# Mutating an antibody Fv against a macadamia NAC protein

The target is NAC domain-containing protein 2-like isoform X1 from Macadamia integrifolia, possibly just one domain of it. Its site is mostly loops, with some helix and strand, and mixes lysines and arginines with aromatic side chains.

Target: MDRGKEVKVSIPDLPGVRFRPDDCEVLYFLKDKLLGRLELPPGLIQENIDPYIYDPMELPKGDGFKRDKKAFFFTNKKENQTTKDGFWGHTTTEHIFDHDHILGLKKELVFSWAIQNQIIKTNWVSHEYSISPAIFSDEERRSIGEKIESYVVCGIHYKFVDPYDMSDEE

Starting Fv: VH: QVQLVQSGAEVKKPGASVKVSCKASGYTFTNADIQWVRQAPGQGLEWMGEIFIFLDDTEYTENFKDRVTMTRDTSTSTVYMELSSLRSEDTAVYYCARVFITDDYLGYADVWGQGTLVTVSS VL: DIQMTQSPSSLSASVGDRVTITCGASENIKDDLNWYQQKPGKAPKLLIYGADNLEDGVPSRFSGSGSGTDFTLTISSLQPEDFATYYCQNTGALPYTFGQGTKVEIK

Predicted starting complex, target first:
Amino acid sequence: MDRGKEVKVSIPDLPGVRFRPDDCEVLYFLKDKLLGRLELPPGLIQENIDPYIYDPMELPKGDGFKRDKKAFFFTNKKENQTTKDGFWGHTTTEHIFDHDHILGLKKELVFSWAIQNQIIKTNWVSHEYSISPAIFSDEERRSIGEKIESYVVCGIHYKFVDPYDMSDEE
Amino acid sequence: QVQLVQSGAEVKKPGASVKVSCKASGYTFTNADIQWVRQAPGQGLEWMGEIFIFLDDTEYTENFKDRVTMTRDTSTSTVYMELSSLRSEDTAVYYCARVFITDDYLGYADVWGQGTLVTVSS
Amino acid sequence: DIQMTQSPSSLSASVGDRVTITCGASENIKDDLNWYQQKPGKAPKLLIYGADNLEDGVPSRFSGSGSGTDFTLTISSLQPEDFATYYCQNTGALPYTFGQGTKVEIK
């Protein structure tokens, strides 16, 4: 991805084309959404569904999930990501840069079952993207308000775990 | 060892059906998907479709949509591909392949079955 | 469907030569492209995934590059065992179409 330019995202305009934005592209979608200028086809990034209250198998993921093997959601940050039968646990946070500037944060969350006092880690992963307020002008920050800090994008997928990738748990 | 072992060669008449099996071993069967690819004699590779093992769902190319069925049996870690209404142009080697998934990339075939020759002749 | 066009369809080269095979996609597929090697009578073998990631166990003389619609497989110093047909595969859009193949012959 060209980090030195405003990112022009490959948008799946044709049947079958996968929607797989990289980290910077996701954050620019969030920026454009907050500024009221997002130009994506409806439903590529779902709205009005909180992905964190669902067990992942029950989460409505949209028609594109089979094609993309990932589903994206606009939602608000929550302190607790507990579902009916489990929870999303935070593992790592990484900074996402465009050029020399922080564009935002990417958190990784992993779903675990919490049933009958047992915790069982699964392969369901969420990447949660938060945008840095610093990328907005003073006028833009005033216009958008508190949503800059609370509004996020989540990308949810099922991760294949190769035996080699599990070596440190054994 | 990750392996995909396919059923043996078959000879069929036009209008018949064939069911090819692909048995997986060496990994958790539901953690990866299986695609099917065929190759007619002297020709290139043709992607037929994919079965999403965890989701128990399928995606087929338009060419095969009305004639192909892919199924799985989790108790035996086996995928089946059934092609009906066979024609002479369906003569090909049929491959199953495991679809490997990472955080950054989906959809590459890292392990292939040995192939199954299906011959359709009158 | 996305059409994948490989060039050349065949080539002959000597041991030690640098060989370049190209693959053009009819639509932008970002870096969702794989390269496979197939020897006669054998199943295909993965070489490169995601345009430029070398699969484990594949010799470092193989490399991939490109994004969008234009992709390249390079063999930096051709070896006798590299006689094979090479295929690119689109995985940016369903169906996951293959190129028509490039046959590499050793002089």

Every structure and binding effect here is computed by a prediction model, not measured. Numbering runs sequentially along each chain. Binder residues are labelled heavy or light, and unlabelled residues belong to the target. Each trial mutates the baseline, meaning the best design so far.

## 1. Heavy L55V and light G92S

Heavy L55 rests against F65, and light G92 makes a backbone-to-backbone hydrogen bond with R18. With both mutated, binding drops sharply, per the model.

No reliable pose emerges. Valine may fall short of F65, or serine may crowd the backbone pairing, but this trial can't separate the two.

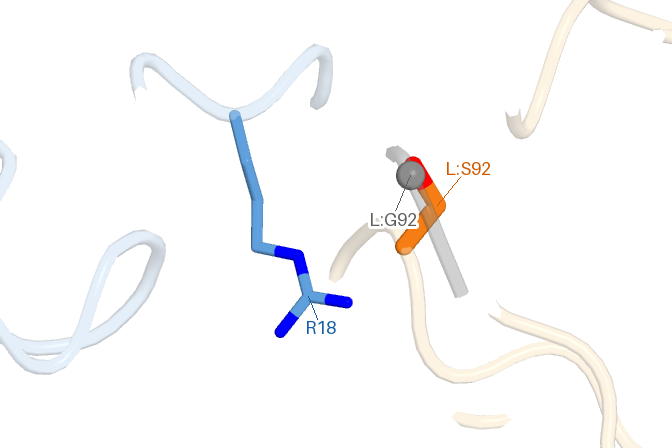
Light G92S beside R18, with the old side chain gray, the new one orange and target residues blue. The close-ups each come from a single predicted structure, whose polar contacts are dashed; the text counts only contacts that most of the models share.

## 2. Heavy R98Y

Heavy R98, at the base of CDR-H3, lies against F160. The mutation severely compromises predicted affinity.

The model can't place the Fv with confidence. A rigid ring may fit poorly where the flexible arginine sat.

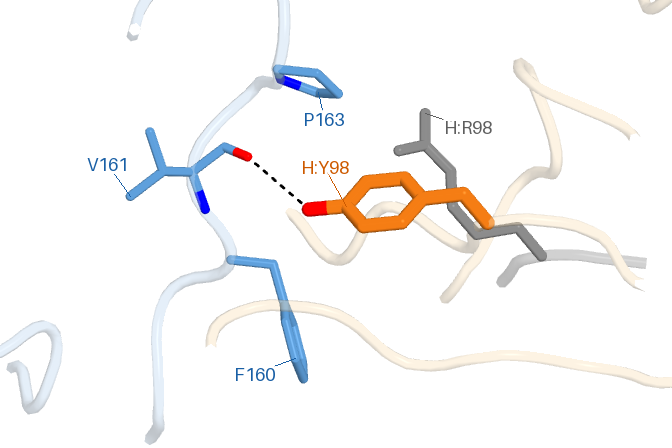
Heavy R98Y with F160, V161 and P163.

## 3. Heavy D103Q

Heavy D103 forms a salt bridge with K159, hydrogen bonds to H157 and touches H127, though it also sits near the like-charged E108. The variant is expected to lose affinity.

Its pose is uncertain. The carboxylate's favorable contacts probably outweigh any repulsion from E108.

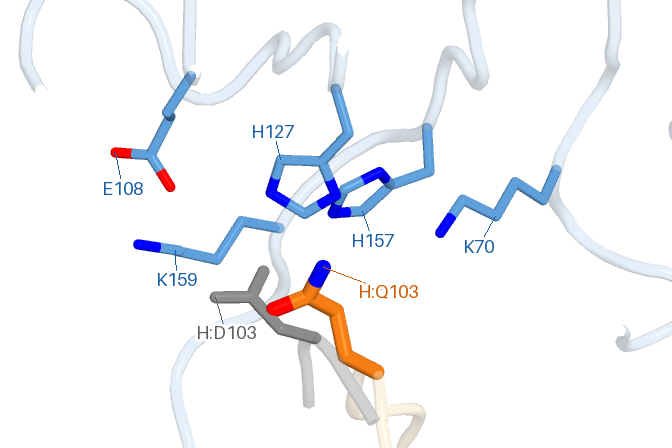
Heavy D103Q among E108, H127, H157 and K159.

## 4. Light D32V

Light D32, in CDR-L1, forms a salt bridge with R18. With valine there, modelled binding falls steeply.

No dependable pose remains. Valine offers an arginine neither charge nor hydrogen bonds, which likely explains the loss.

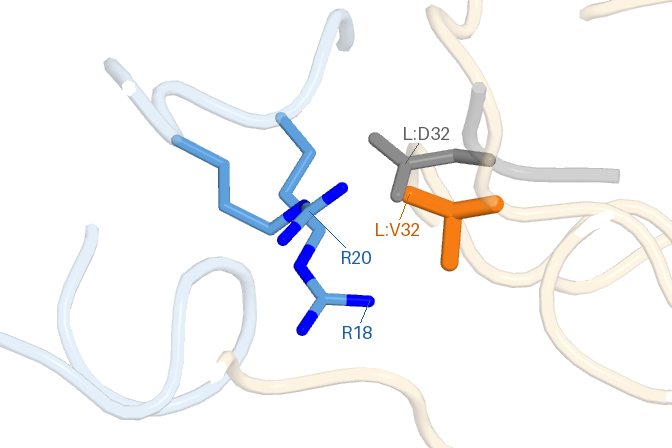
Light D32V near R18 and R20.

## 5. Heavy D103Y and light N28P

Heavy D103 engages H127, H157 and K159, while light N28 has no lasting target contact. The pair weakens predicted affinity.

Again the pose is unresolved. Removing the acid could be enough, as in trial 3, though proline may also disturb CDR-L1.

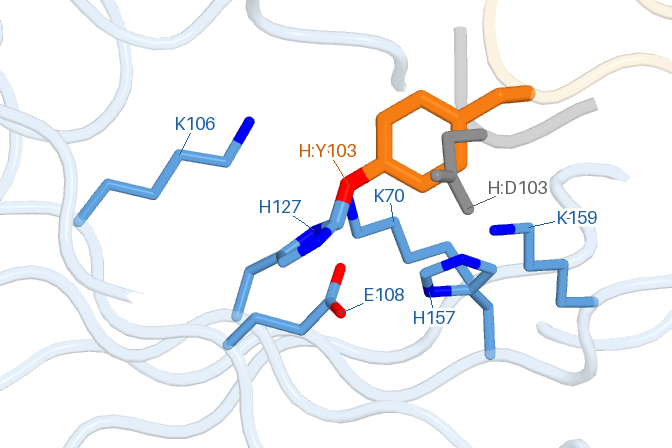
Heavy D103Y with E108, H127, H157 and K159.

## 6. Heavy F54L

Heavy F54, in CDR-H2, sits against M57, W124 and Y158. The variant is predicted to gain affinity and becomes the baseline.

Leucine keeps all three partners. Heavy L55 picks up M57 and heavy L106 packs against R18, while heavy F52 leaves K66. The smaller hydrophobe probably lets the loop settle into this patch.

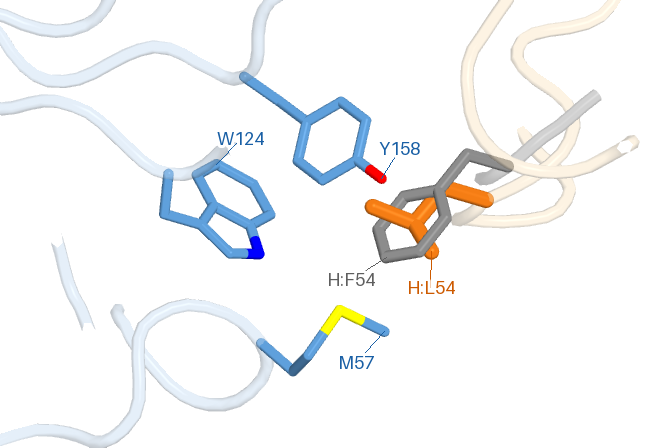
Heavy F54L against M57, W124 and Y158.

## 7. Heavy R98G

Here heavy R98 gives up the side chain that touches F160. Binding drops sharply, per the model.

Glycine makes no stable contact. Heavy N31 and heavy F100 also lose F160, although heavy F52 reaches it and contacts form with P163. A side chain here may help support CDR-H3.

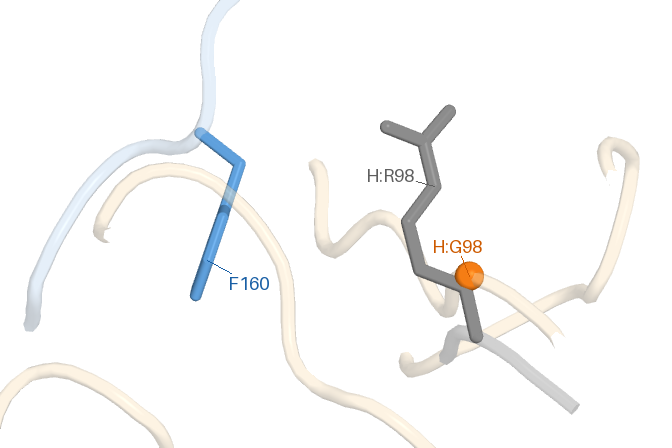
Heavy R98G next to F160.

## 8. Heavy G107L

Heavy G107, in CDR-H3, has no persistent target contact. The mutation leaves predicted affinity about unchanged, so the baseline stays.

Leucine reaches R18, and heavy I101 gains K69 and F160. Meanwhile heavy N31 and heavy R98 lose F160, and heavy F52 loses K69. The changes seem to cancel.

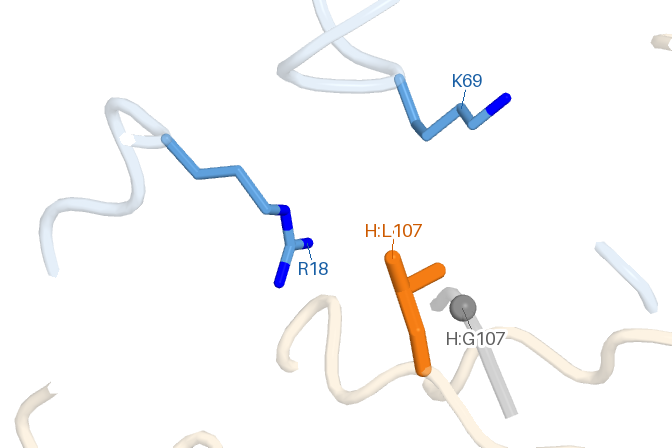
Heavy G107L with R18 and K69.

## 9. Heavy E50F and heavy R98H

Heavy E50 forms a salt bridge with K69, and heavy R98 touches F160. The variant is expected to roughly match the baseline and isn't kept.

The pose shifts: heavy F50 lies against K66, heavy H98 has no regular partner, and heavy D103 pairs with R18. So arginine at heavy 98 isn't indispensable, though one mutation may be compensating for the other.

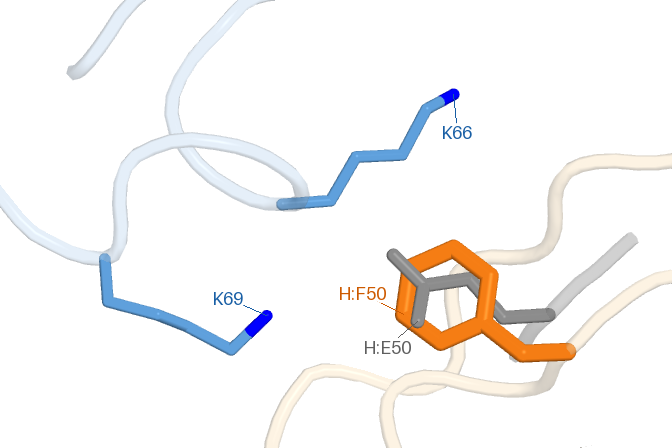
Heavy E50F beside K66 and K69.

## 10. Light L94F

Light L94, in CDR-L3, hydrogen bonds backbone-to-backbone with G16 and leans on G16 and R67. With phenylalanine, modelled binding rises, and the mutation is carried forward.

The same contacts survive. Heavy E59 adds a salt bridge to R67 and heavy N31 bonds to the V161 backbone, while heavy D57 loses its bridge to K66. The broad ring plausibly gives R67 a better surface to lie on.

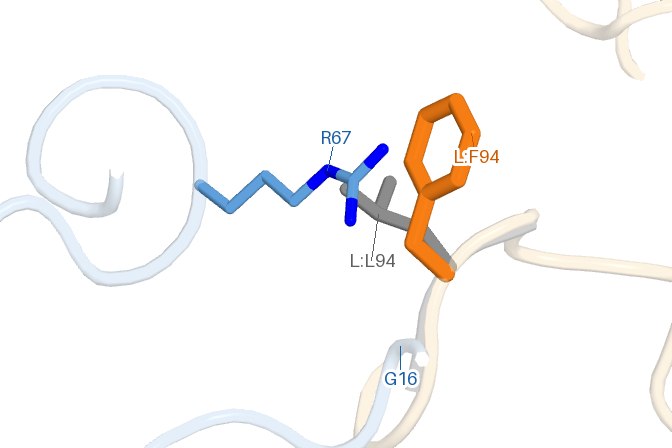
Light L94F against G16 and R67.

## 11. Heavy F52V and heavy D103G

Heavy F52 touches F65, K69 and F160. Heavy D103 now hydrogen bonds to H157 and, through backbone, to R20. Together the mutations badly compromise predicted affinity.

The model finds no convincing pose. Shrinking a central aromatic and removing the acid could each contribute.

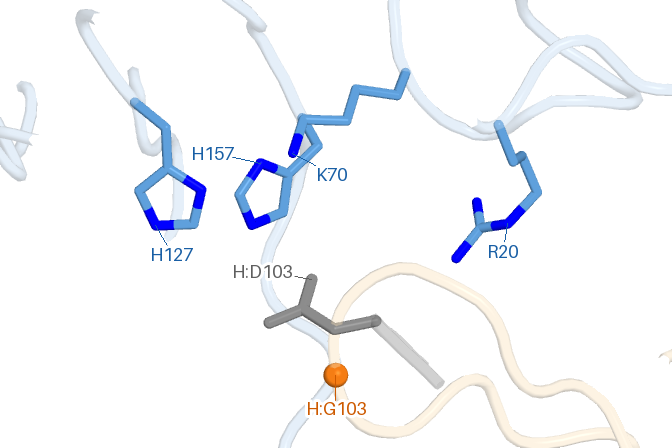
Heavy D103G with R20, H127 and H157.

## 12. Heavy T102Y

Heavy T102 makes a backbone hydrogen bond with R20. The variant is predicted to lose affinity.

Tyrosine only grazes F160, and heavy N31 loses its bond to V161. The ring apparently trades useful hydrogen bonding for very little packing.

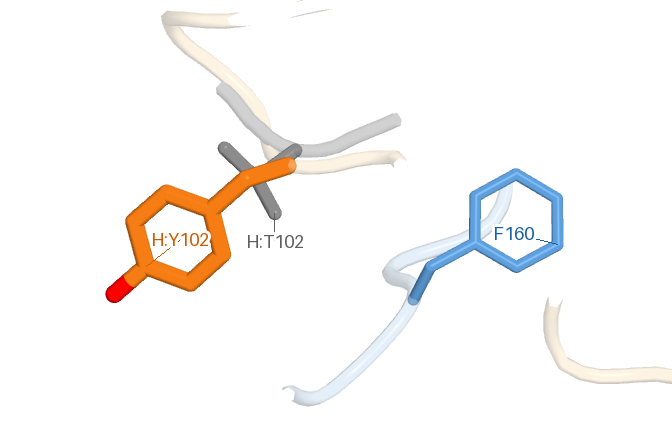
Heavy T102Y near F160.

## 13. Heavy I101F and heavy Y105G

Heavy I101 sits against K69 and F160, while heavy Y105 has no consistent contact. Binding rises, per the model, and both mutations join the baseline.

Heavy F101 keeps both partners, and heavy G105 makes a backbone hydrogen bond with R18 as heavy L106 lets go of that residue. Heavy F52 and heavy D57 regain K66. The ring may cover F160 better and glycine may relax the loop, but neither is tested alone.

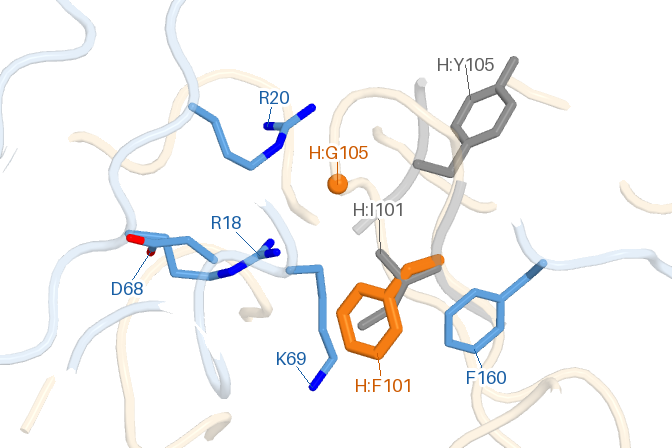
Heavy I101F and heavy Y105G with R18, R20, K69 and F160.

## 14. Light K30R and light Y96I

Light K30 forms a salt bridge with E25 and bonds to the R20 backbone. Light Y96 touches R18. The pair boosts predicted affinity and is kept.

Light R30 retains only the E25 bridge, and light I96 makes no sustained contact. Light F94 now packs against R18, and heavy E59 forms a bridge to K66, while heavy D103 loses H157. These contacts don't clearly explain the gain or assign it to either mutation.

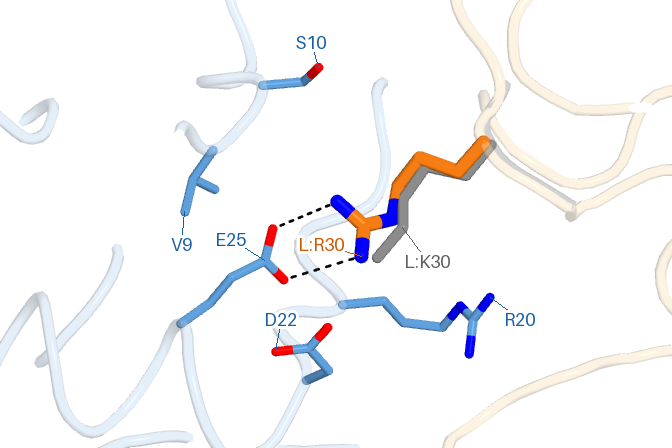
Light K30R with R20, D22 and E25.

## 15. Heavy G105D and light D32Y

Heavy G105 makes its backbone bond with R18, and light D32 now pairs with R20. The variant is expected to lose a great deal of affinity.

Both new side chains merely rest against R20. Light R30 loses its E25 bridge, and heavy F52 leaves K66 and K69. Losing the light-chain acid echoes trial 4, but replacing the glycine may matter too.

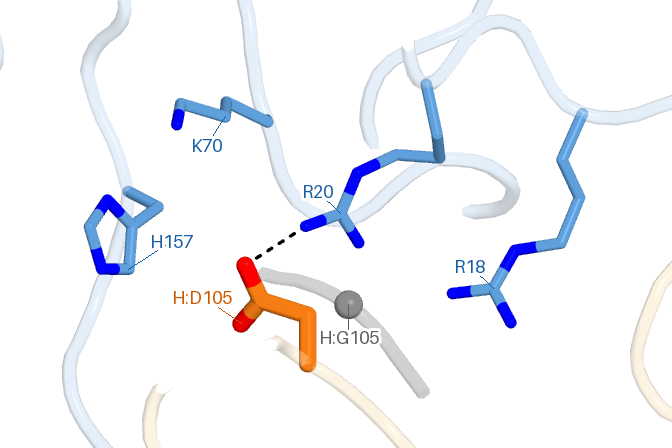
Heavy G105D near R18 and R20.

## 16. Heavy Y27V and heavy F100L

Heavy Y27 touches P163, and heavy F100 spans F160, V161 and D162. With both mutated, modelled binding drops.

Valine loses steady contact and leucine keeps only F160. Heavy F52 and heavy D57 also lose their K66 contacts. The smaller side chains probably cover too little of this loop, though their shares are unknown.

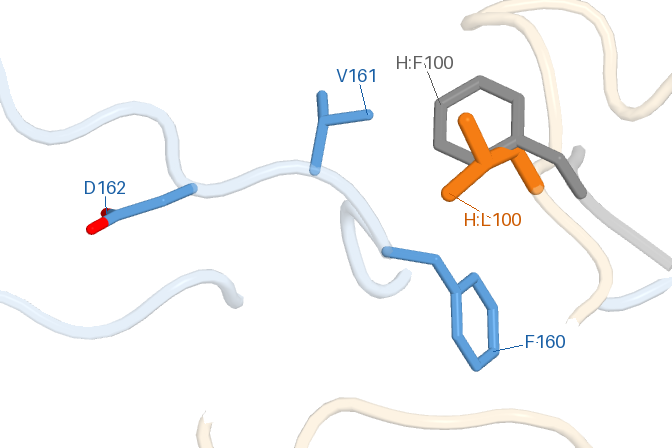
Heavy F100L with F160, V161 and D162.

## 17. Heavy D33V

Heavy D33, in CDR-H1, forms a salt bridge with K69. The mutation largely spares predicted affinity, and the baseline stands.

Valine packs against F160 instead. CDR-H2 loses contacts with K66 and gains them with W124 and Y158, so hydrophobic packing may offset the lost polar interactions.

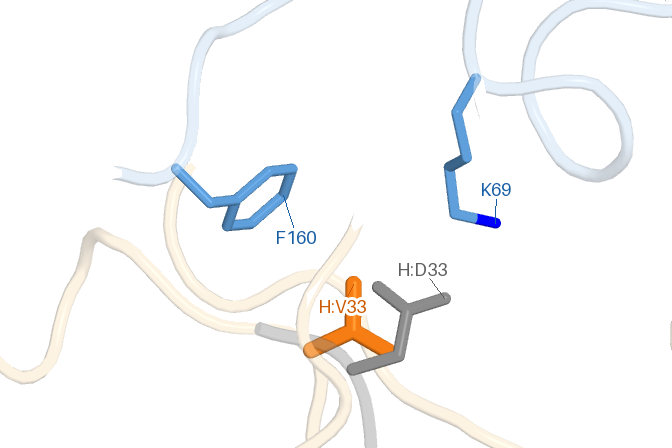
Heavy D33V with K69 and F160.

## What this target wants from a binder

The best design comes from trial 14 and carries heavy F54L, I101F and Y105G plus light K30R, L94F and Y96I. It is predicted to bind far better than the start, with a confidently modelled interface.

Final Fv: VH: QVQLVQSGAEVKKPGASVKVSCKASGYTFTNADIQWVRQAPGQGLEWMGEIFILLDDTEYTENFKDRVTMTRDTSTSTVYMELSSLRSEDTAVYYCARVFFTDDGLGYADVWGQGTLVTVSS VL: DIQMTQSPSSLSASVGDRVTITCGASENIRDDLNWYQQKPGKAPKLLIYGADNLEDGVPSRFSGSGSGTDFTLTISSLQPEDFATYYCQNTGAFPITFGQGTKVEIK

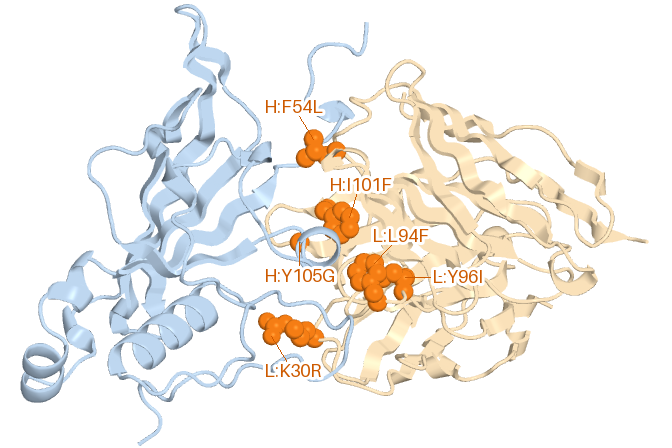
The final complex, with the target pale blue, the binder pale orange and side chains that differ from the start as orange spheres.

The predictions favor aromatics around F160, supplied by heavy F52, F100 and F101, with heavy Y27 against P163. The neighboring patch of M57, F65, W124 and Y158 suits the leucines at heavy 54 and 55. Light 94 does better with phenylalanine, which ends up against R18 and R67.

The target's basic residues are met by acids: light D31 and D32 at R20, heavy D57 and E59 at K66 and R67, and heavy D103 near K159. Its own E25 takes a positive partner at light 30. Backbone hydrogen bonds run from light G92 and heavy G105 to R18, and from light F94 to G16, so both glycines look worth keeping, although neither is replaced alone.

The predictions disfavor removing the acid at light 32 or heavy 103, tyrosine or glycine at heavy 98, and tyrosine at heavy 102. Variants that shrink the aromatics at heavy 27, 52 and 100 also fare worse, though always with a second mutation present. The salt bridges to K69 appear more negotiable, since variants lacking either one roughly hold their predicted affinity.